# Substitutions in a nanobody against an ACB domain-containing protein

The surface this nanobody covers is built from helices of its target, an ACB domain-containing protein. Aliphatic and aromatic side chains lie there alongside several lysines, an aspartate and a threonine.

Target sequence: MSKADFDQAAADVKNLSKKPSDDELLKLYGLFKQATVGENNTSKPGMLDLKGKAKWEAWNKNKGTSQGDAQQQYINFVRQLQS

Starting nanobody: QVQLVETGGGLVQPGGSLRLSCTASGFNLGIYDMRWVRQAPGKGLEWLSGIEANDGSTTYADSVKGRFTISRDNAKNTLYLQMNSLQPDDTAVYFCAALDPVSAIFGTDLSDLDYWGQGTQVTVSS

Here is the predicted structure of the unmutated complex.
């Protein structure tokens, strides 16, 4: 599975015919960060930053997943959402 | 690792021009919405310009419209800011920043920018 396939899936997410639910968007976000950065080693955002906290937690759920595996999981999920 | 590095800052005379570069490593700049932001001494962050990944459309803050031009070269993984007619009020640290494509779906403000460069100093003084 190539980096080009991941980049294409990342571009495709902005063109989904149906807007993903908030939970689907958070799953996409977490996989995207794991795929591009790797494991979350950042401090949890403050309690008033609910959006940032949700995004942080979604990323953090992917600890232990390699960047390559996260890329493939991201690709697969975008394709599922396209169907 | 994911990194943005700005270059091209420096000292210029009023009325002068500079071109800032922002080179991305560890990710494909072409799939991100990119932003230029500056921070003048003693002030908060000011959004200046953006370029959208999907269609390359550009936007500008009124304070720089007509003087600054954002562009990118996806083959070089580099974002540019051409700054013309510089004035002392343009003195600031200039940052490039990236908005990942998923966060772009949520809607955006400066707090949503996940990746930032270290900044490059621009000083406009005679």
């Amino acid at each position: 599975m190539s980096k080009a396939d991941f980049d294409q899936a990342a571009a495709d997410v902005k063109n989904l015919s149906k807007k993903p639910s908030d939970d689907e968007l958070l799953k996409l976000y977490g996989l995207f960060k794991q795929a591009t950065v790797g494991e979350n080693n950042t401090s949890k955002p403050g309690m008033l930053d609910l959006k940032g906290k949700a995004k942080w937690e979604a990323w953090n759920k992917n600890k232990g997943t390699s960047q390559g595996d996260a890329q493939q999981q991201y690709i697969n999920f975008v394709r599922q959402l396209q169907s | 690792q994911v990194q943005l590095v700005e270059t091209g800052g420096g000292l210029v005379q009023p009325g002068g021009s500079l071109r800032l570069s922002c080179t991305a490593s560890g990710f494909n700049l072409g799939i991100y919405d990119m932003r230029w932001v500056r921070q003048a001494p003693g002030k908060g962050l000011e959004w200046l310009s953006g370029i959208e990944a999907n269609d390359g459309s550009t936007t500008y803050a009124d304070s720089v419209k007509g003087r600054f031009t954002i562009s990118r070269d996806n083959a070089k993984n580099t974002l540019y800011l051409q700054m013309n007619s510089l004035q002392p009020d343009d003195t600031a640290v200039y940052f490039c920043a990236a908005l990942d494509p998923v966060s772009a779906i949520f809607g955006t403000d400066l707090s949503d920018l996940d990746y930032w460069g270290q900044g490059t100093q621009v000083t406009v003084s005679s």

Numbering runs sequentially along each chain and follows no antibody scheme. The starting binder meets the target through its CDR1 and CDR3 loops, and each step compares one substitution with the current lead, the best design so far. All structures and binding effects described here are computed, not measured.

## Step 1: D100A

Would the D100A variant outcompete the starting design for the target?

Result: Yes, it is predicted to. In CDR3, Asp100 lies against the target's Tyr29 and Phe32, while Ala100 touches only Phe32. Nearby, binder Val102 gains target Phe32 and binder Phe106 gains target Tyr29, although binder Pro101 leaves Phe32 and binder Ser103 loses its hydrogen bond to target Lys55. Removing a charge beside aromatic rings probably lowers the cost of shedding water. D100A is carried forward.

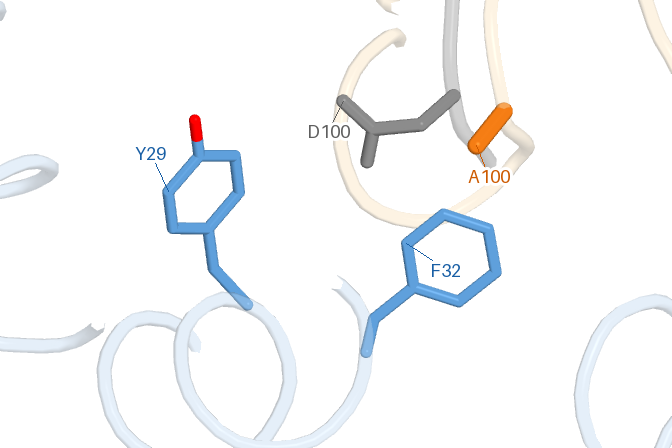
D100A beside target Tyr29 and Phe32, with the old side chain grey, the new one orange and target residues blue. Throughout, dashed lines are the polar contacts of just the one model drawn; a bond that most other predictions lack is treated as absent in the text.

## Step 2: V102T

Is complex formation favoured or disfavoured by V102T?

Result: Strongly disfavoured, by prediction. Val102 in CDR3 nestles against target Leu28, Tyr29 and Phe32. Threonine meets target Val13 and Leu25 instead, and neighbouring contacts rearrange. The two side chains are similar in size, so the likely problem is a hydroxyl in greasy surroundings. Val102 stays.

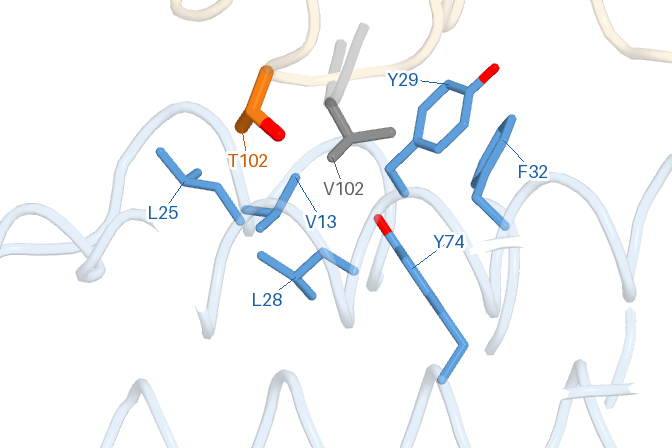
V102T with target Val13, Leu25, Leu28, Tyr29, Phe32 and Tyr74.

## Step 3: V102Q

Does V102Q weaken or strengthen the binder's grip?

Result: It greatly weakens the modelled grip. Glutamine keeps valine's contacts with target Leu28, Tyr29 and Phe32 and adds a hydrogen bond to target Tyr74. That bond apparently cannot repay the burial of a longer, polar side chain, which agrees with the threonine result. The current lead is unchanged.

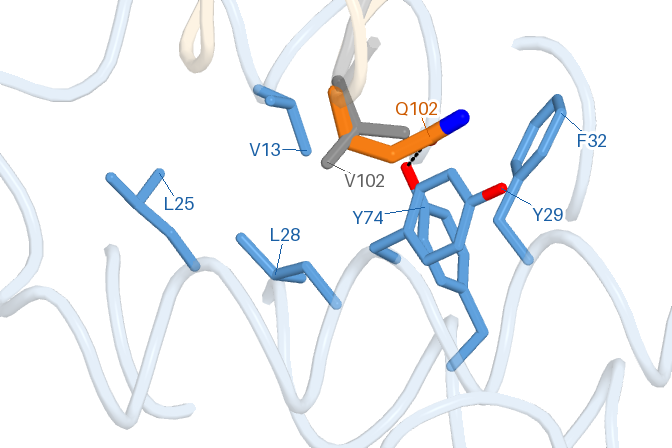
V102Q among target residues including Leu28, Tyr29, Phe32 and Tyr74.

## Step 4: F106I

How should F106I rank against the current lead?

Result: Above it in predicted binding. Phe106 in CDR3 touches target Leu25, Leu26 and Tyr29. Isoleucine rests on target Tyr29 and Lys51, while binder Ile105 picks up target Lys14. A smaller side chain that is still hydrophobic may let the loop settle more comfortably. F106I joins D100A.

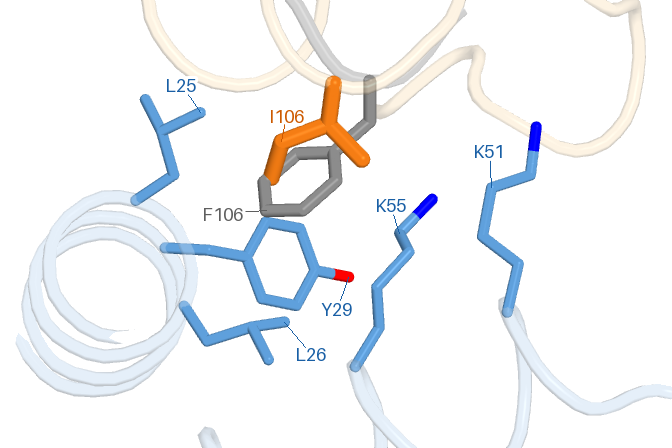
F106I with target Leu25, Leu26, Tyr29, Lys51 and Lys55.

## Step 5: P101Y

What is the verdict on P101Y?

Result: Highly detrimental, as computed. Pro101 in CDR3 sits against target Ala10 and Lys14. The tyrosine variant cannot be placed reliably, so its contacts are unknown. Added bulk and the loss of proline's backbone constraint are both plausible causes. Pro101 stays.

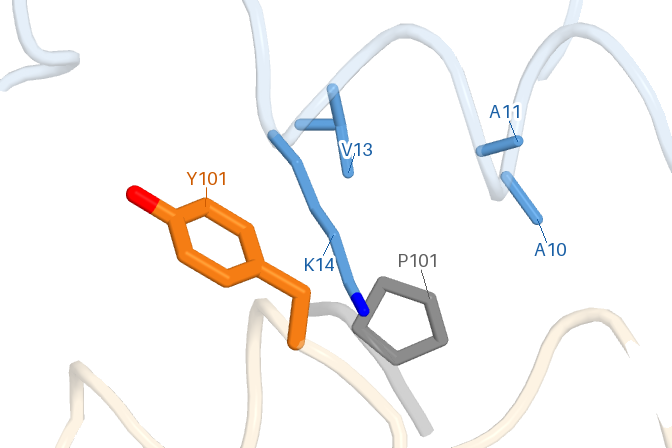
P101Y near target Ala10, Ala11, Val13 and Lys14.

## Step 6: D109W

Would the D109W variant outcompete the current lead?

Result: No, it is expected to lose. Asp109 in CDR3 forms a salt bridge with target Lys51, whereas tryptophan hydrogen-bonds to target Asp49. Binder Asp112 also loses its bridge to that lysine. New contacts from binder Ile106, Thr108 and Tyr115 seem too little to replace the charge pairing. Asp109 is kept.

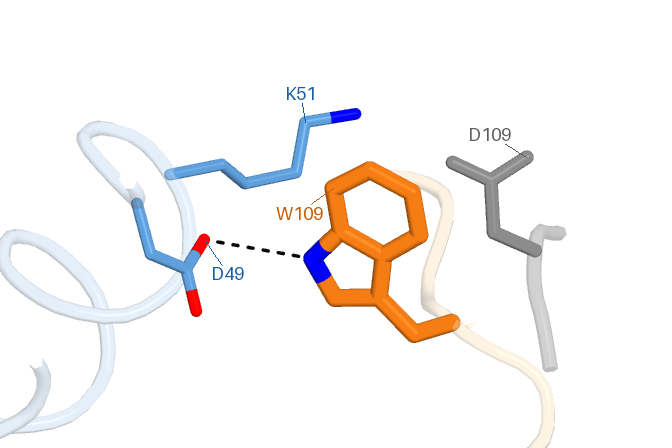
D109W with target Asp49 and Lys51.

## Step 7: D112I

Does D112I favour or disfavour complex formation?

Result: It heavily disfavours it in the model. Asp112 in CDR3 pairs with target Lys51 and Lys55, while isoleucine only grazes Lys55. Packing shifts elsewhere too, with binder Ile106 losing target Lys51. The likeliest cost is depriving these lysines of a negative partner. Asp112 remains.

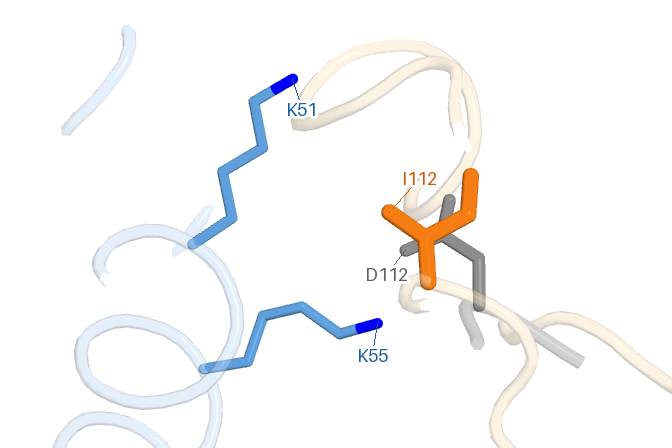
D112I beside target Lys51 and Lys55.

## Step 8: Y115V

Does Y115V tighten or loosen the hold on the target?

Result: The predicted hold is far looser. In the current lead, Tyr115 at the end of CDR3 hydrogen-bonds to target Thr36. Valine has neither the reach nor the hydroxyl for this, which may explain the loss, though the variant's geometry is uncertain. Tyr115 stays.

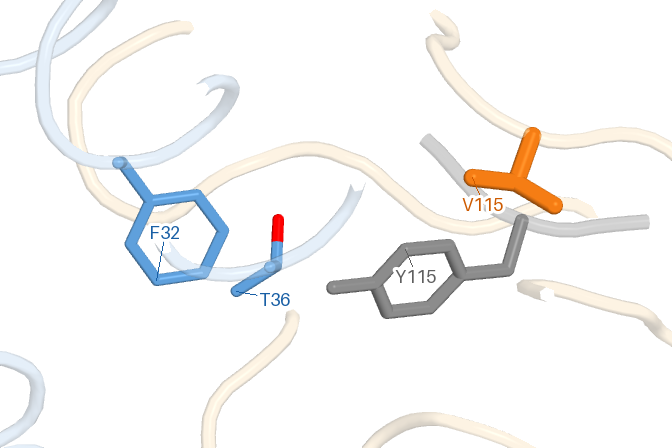
Y115V with target Phe32 and Thr36.

## Step 9: P101L

Where does P101L rank relative to the current lead?

Result: Far below it in computed binding. Replacing the proline that rests on target Ala10 and Lys14 again leaves no trustworthy arrangement. Leucine is nonpolar and smaller than tyrosine, so hydrophobicity alone appears insufficient here. The substitution is dropped.

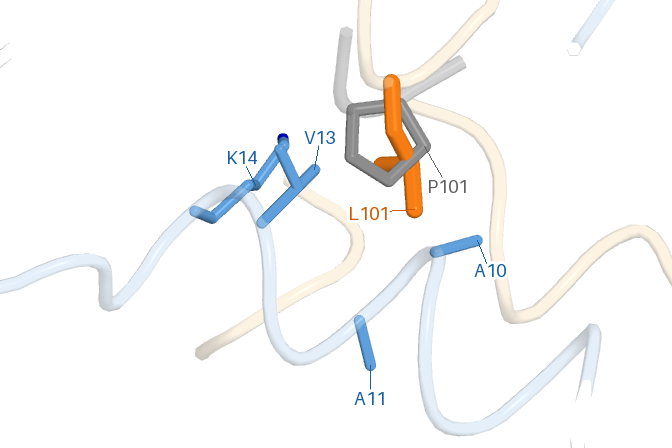
P101L near target Ala10, Ala11, Val13 and Lys14.

## Step 10: P101W

And the verdict on P101W?

Result: Predicted to be very detrimental. No dependable contacts can be assigned in place of proline's with target Ala10 and Lys14. Together, tyrosine, leucine and tryptophan suggest a need for proline's compactness, its rigidity or both. Pro101 is retained.

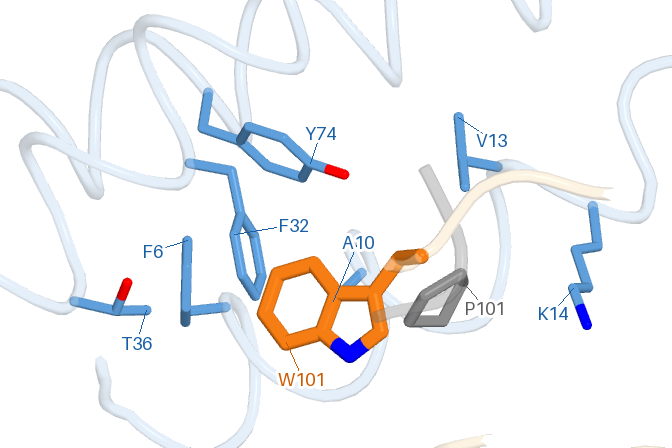
P101W laid onto the earlier design's pose, with target residues including Phe6, Ala10, Lys14 and Phe32.

## Step 11: I31L

Would I31L win out over the current lead for the target?

Result: No, the prediction has it losing. Ile31 in CDR1 touches target Asp7, and so does leucine. The contacts do not explain the difference. Ile31 stays.

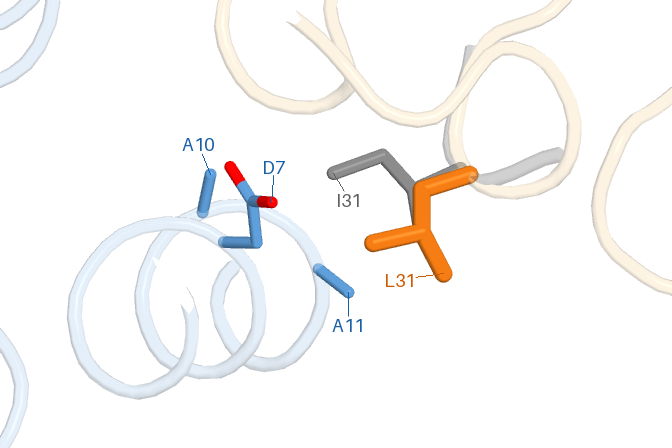
I31L with target Asp7, Ala10 and Ala11.

## Step 12: A100Y

Is complex formation helped or hindered by A100Y?

Result: Severely hindered, according to the model. Binder Ala100 lies against target Phe32, and the tyrosine variant has no well-defined fit. Since alanine also outranks aspartate, this spot probably suits a small, uncharged residue. Ala100 is kept.

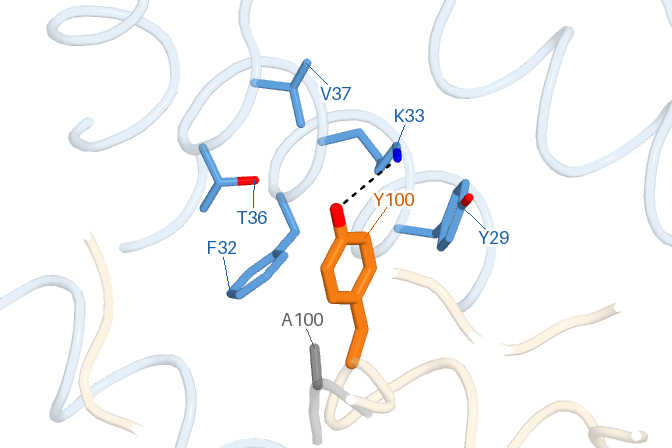
A100Y among target Tyr29, Phe32, Lys33, Thr36 and Val37.

## Step 13: I105W

Does I105W strengthen or weaken the binder's grip?

Result: It sharply weakens the expected grip. Ile105 in CDR3 contacts target Val13, Lys14 and Leu25. Tryptophan hydrogen-bonds to the backbone of Val13 and spreads over target Leu16, Lys18, Lys19, Pro20 and Leu25. Other contacts form too, but binder Val102 loses target Phe32 and binder Ile106 loses target Tyr29. The large ring may buy its wider reach by unseating its neighbours. The current lead stands.

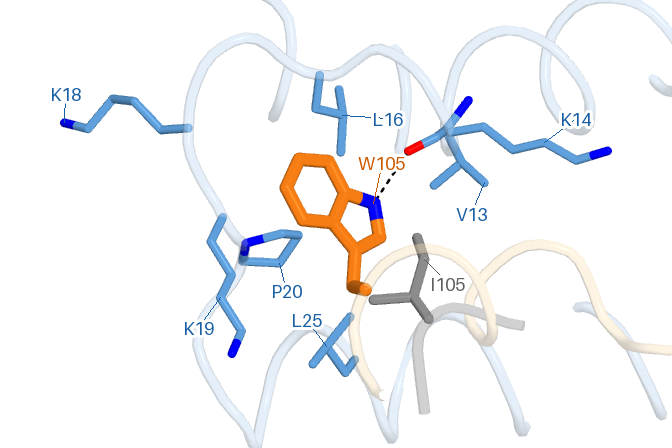
I105W with target Val13, Lys14, Leu16, Lys18, Lys19, Pro20 and Leu25.

## Step 14: I105L

How does I105L rank against the current lead?

Result: Above it in modelled binding. Leucine keeps target Val13 and Leu25 and gives up Lys14, while binder Asp114 gains a salt bridge with target Lys33. Different branching at the same size may seat the loop better, without tryptophan's bulk. I105L is carried forward.

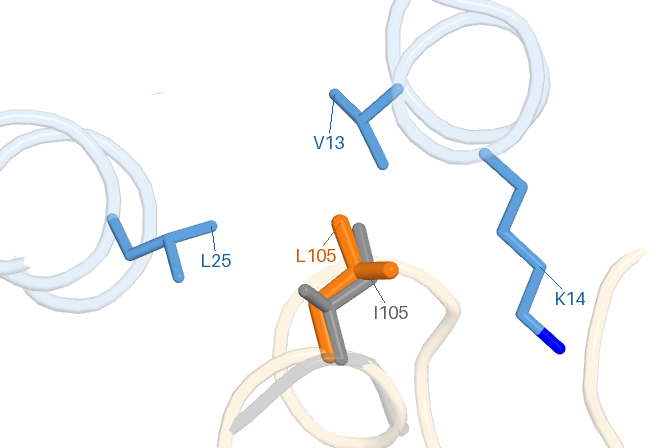
I105L beside target Val13, Lys14 and Leu25.

## Step 15: I106Q

What is the verdict on I106Q?

Result: Strongly detrimental to predicted binding. In the current lead, binder Ile106 lies against target Leu25, Tyr29, Lys51 and Lys55. Glutamine keeps only the Leu25 packing, with a backbone hydrogen bond to Lys51. Binder Asp109 and Asp114 also lose their salt bridges. A polar amide is probably a poor match for the target's aromatic ring and the hydrocarbon stems of its lysines. Ile106 stays.

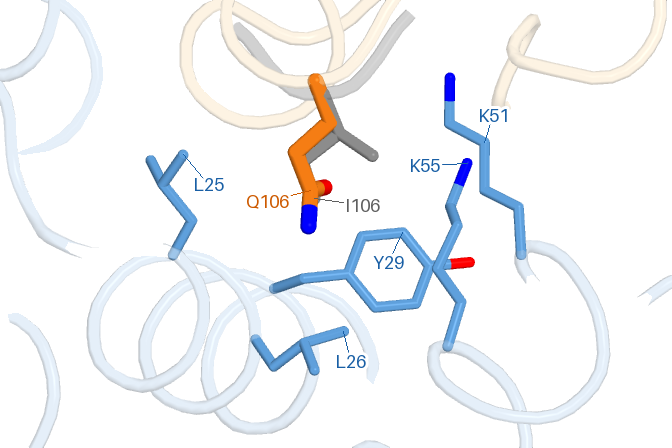
I106Q with target Leu25, Leu26, Tyr29, Lys51 and Lys55.

## Step 16: V102Y

Would the V102Y variant outcompete the current lead?

Result: No, it is predicted to lose by a wide margin. Valine fits against target Leu28, Tyr29 and Phe32, whereas tyrosine yields no reliable placement. Taken with threonine and glutamine, this suggests a site intolerant of both polarity and bulk. Val102 remains.

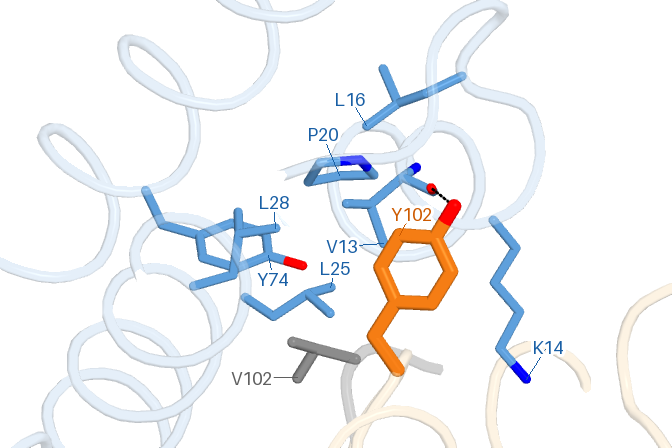
V102Y among target residues including Val13, Leu25, Leu28 and Tyr74.

## The top-ranked design

The best of the series is D100A/F106I/I105L, which has a confidently modelled interface and is predicted to bind far better than the start.

Its sequence: QVQLVETGGGLVQPGGSLRLSCTASGFNLGIYDMRWVRQAPGKGLEWLSGIEANDGSTTYADSVKGRFTISRDNAKNTLYLQMNSLQPDDTAVYFCAALAPVSALIGTDLSDLDYWGQGTQVTVSS

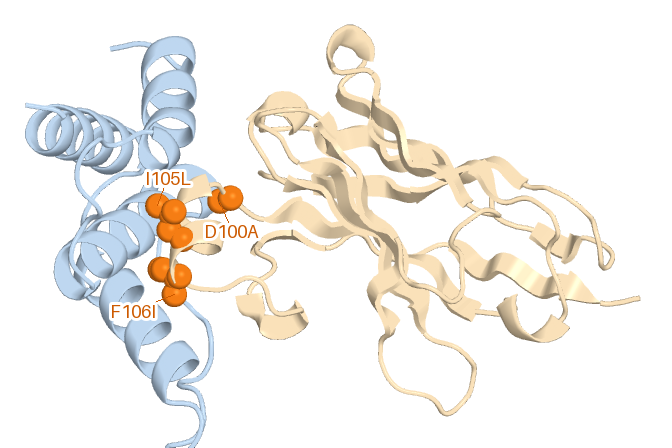
The whole final complex, with the target pale blue, the binder pale orange and the D100A/F106I/I105L side chains as orange spheres.

## What this target wants from a binder

The predictions favour a compact, nonpolar CDR3 core. Binder Ala100 and Val102 cover the target's Leu28, Tyr29 and Phe32 patch, with binder Pro101 against target Ala10 and Lys14. Medium aliphatic side chains suit binder positions 105 and 106: leucine against target Val13 and Leu25, and isoleucine reaching from target Leu25 and Tyr29 to Lys51 and Lys55.

Around that core, they favour acidic residues at binder positions 109 and especially 112, facing the target's Lys51 and Lys55 pair. They also prefer binder Tyr115 to valine near target Thr36, and binder Ile31 to leucine near target Asp7. Binder Asp33 and Asp114 pair with target Lys14 and Lys33 respectively, although no substitution tests them.

The changes to avoid, on these predictions, are large aromatics at binder positions 100, 101, 102 and 105, polar side chains at 102 and 106, bulkier replacements for Pro101, and trading a salt bridge for a hydrophobic side chain.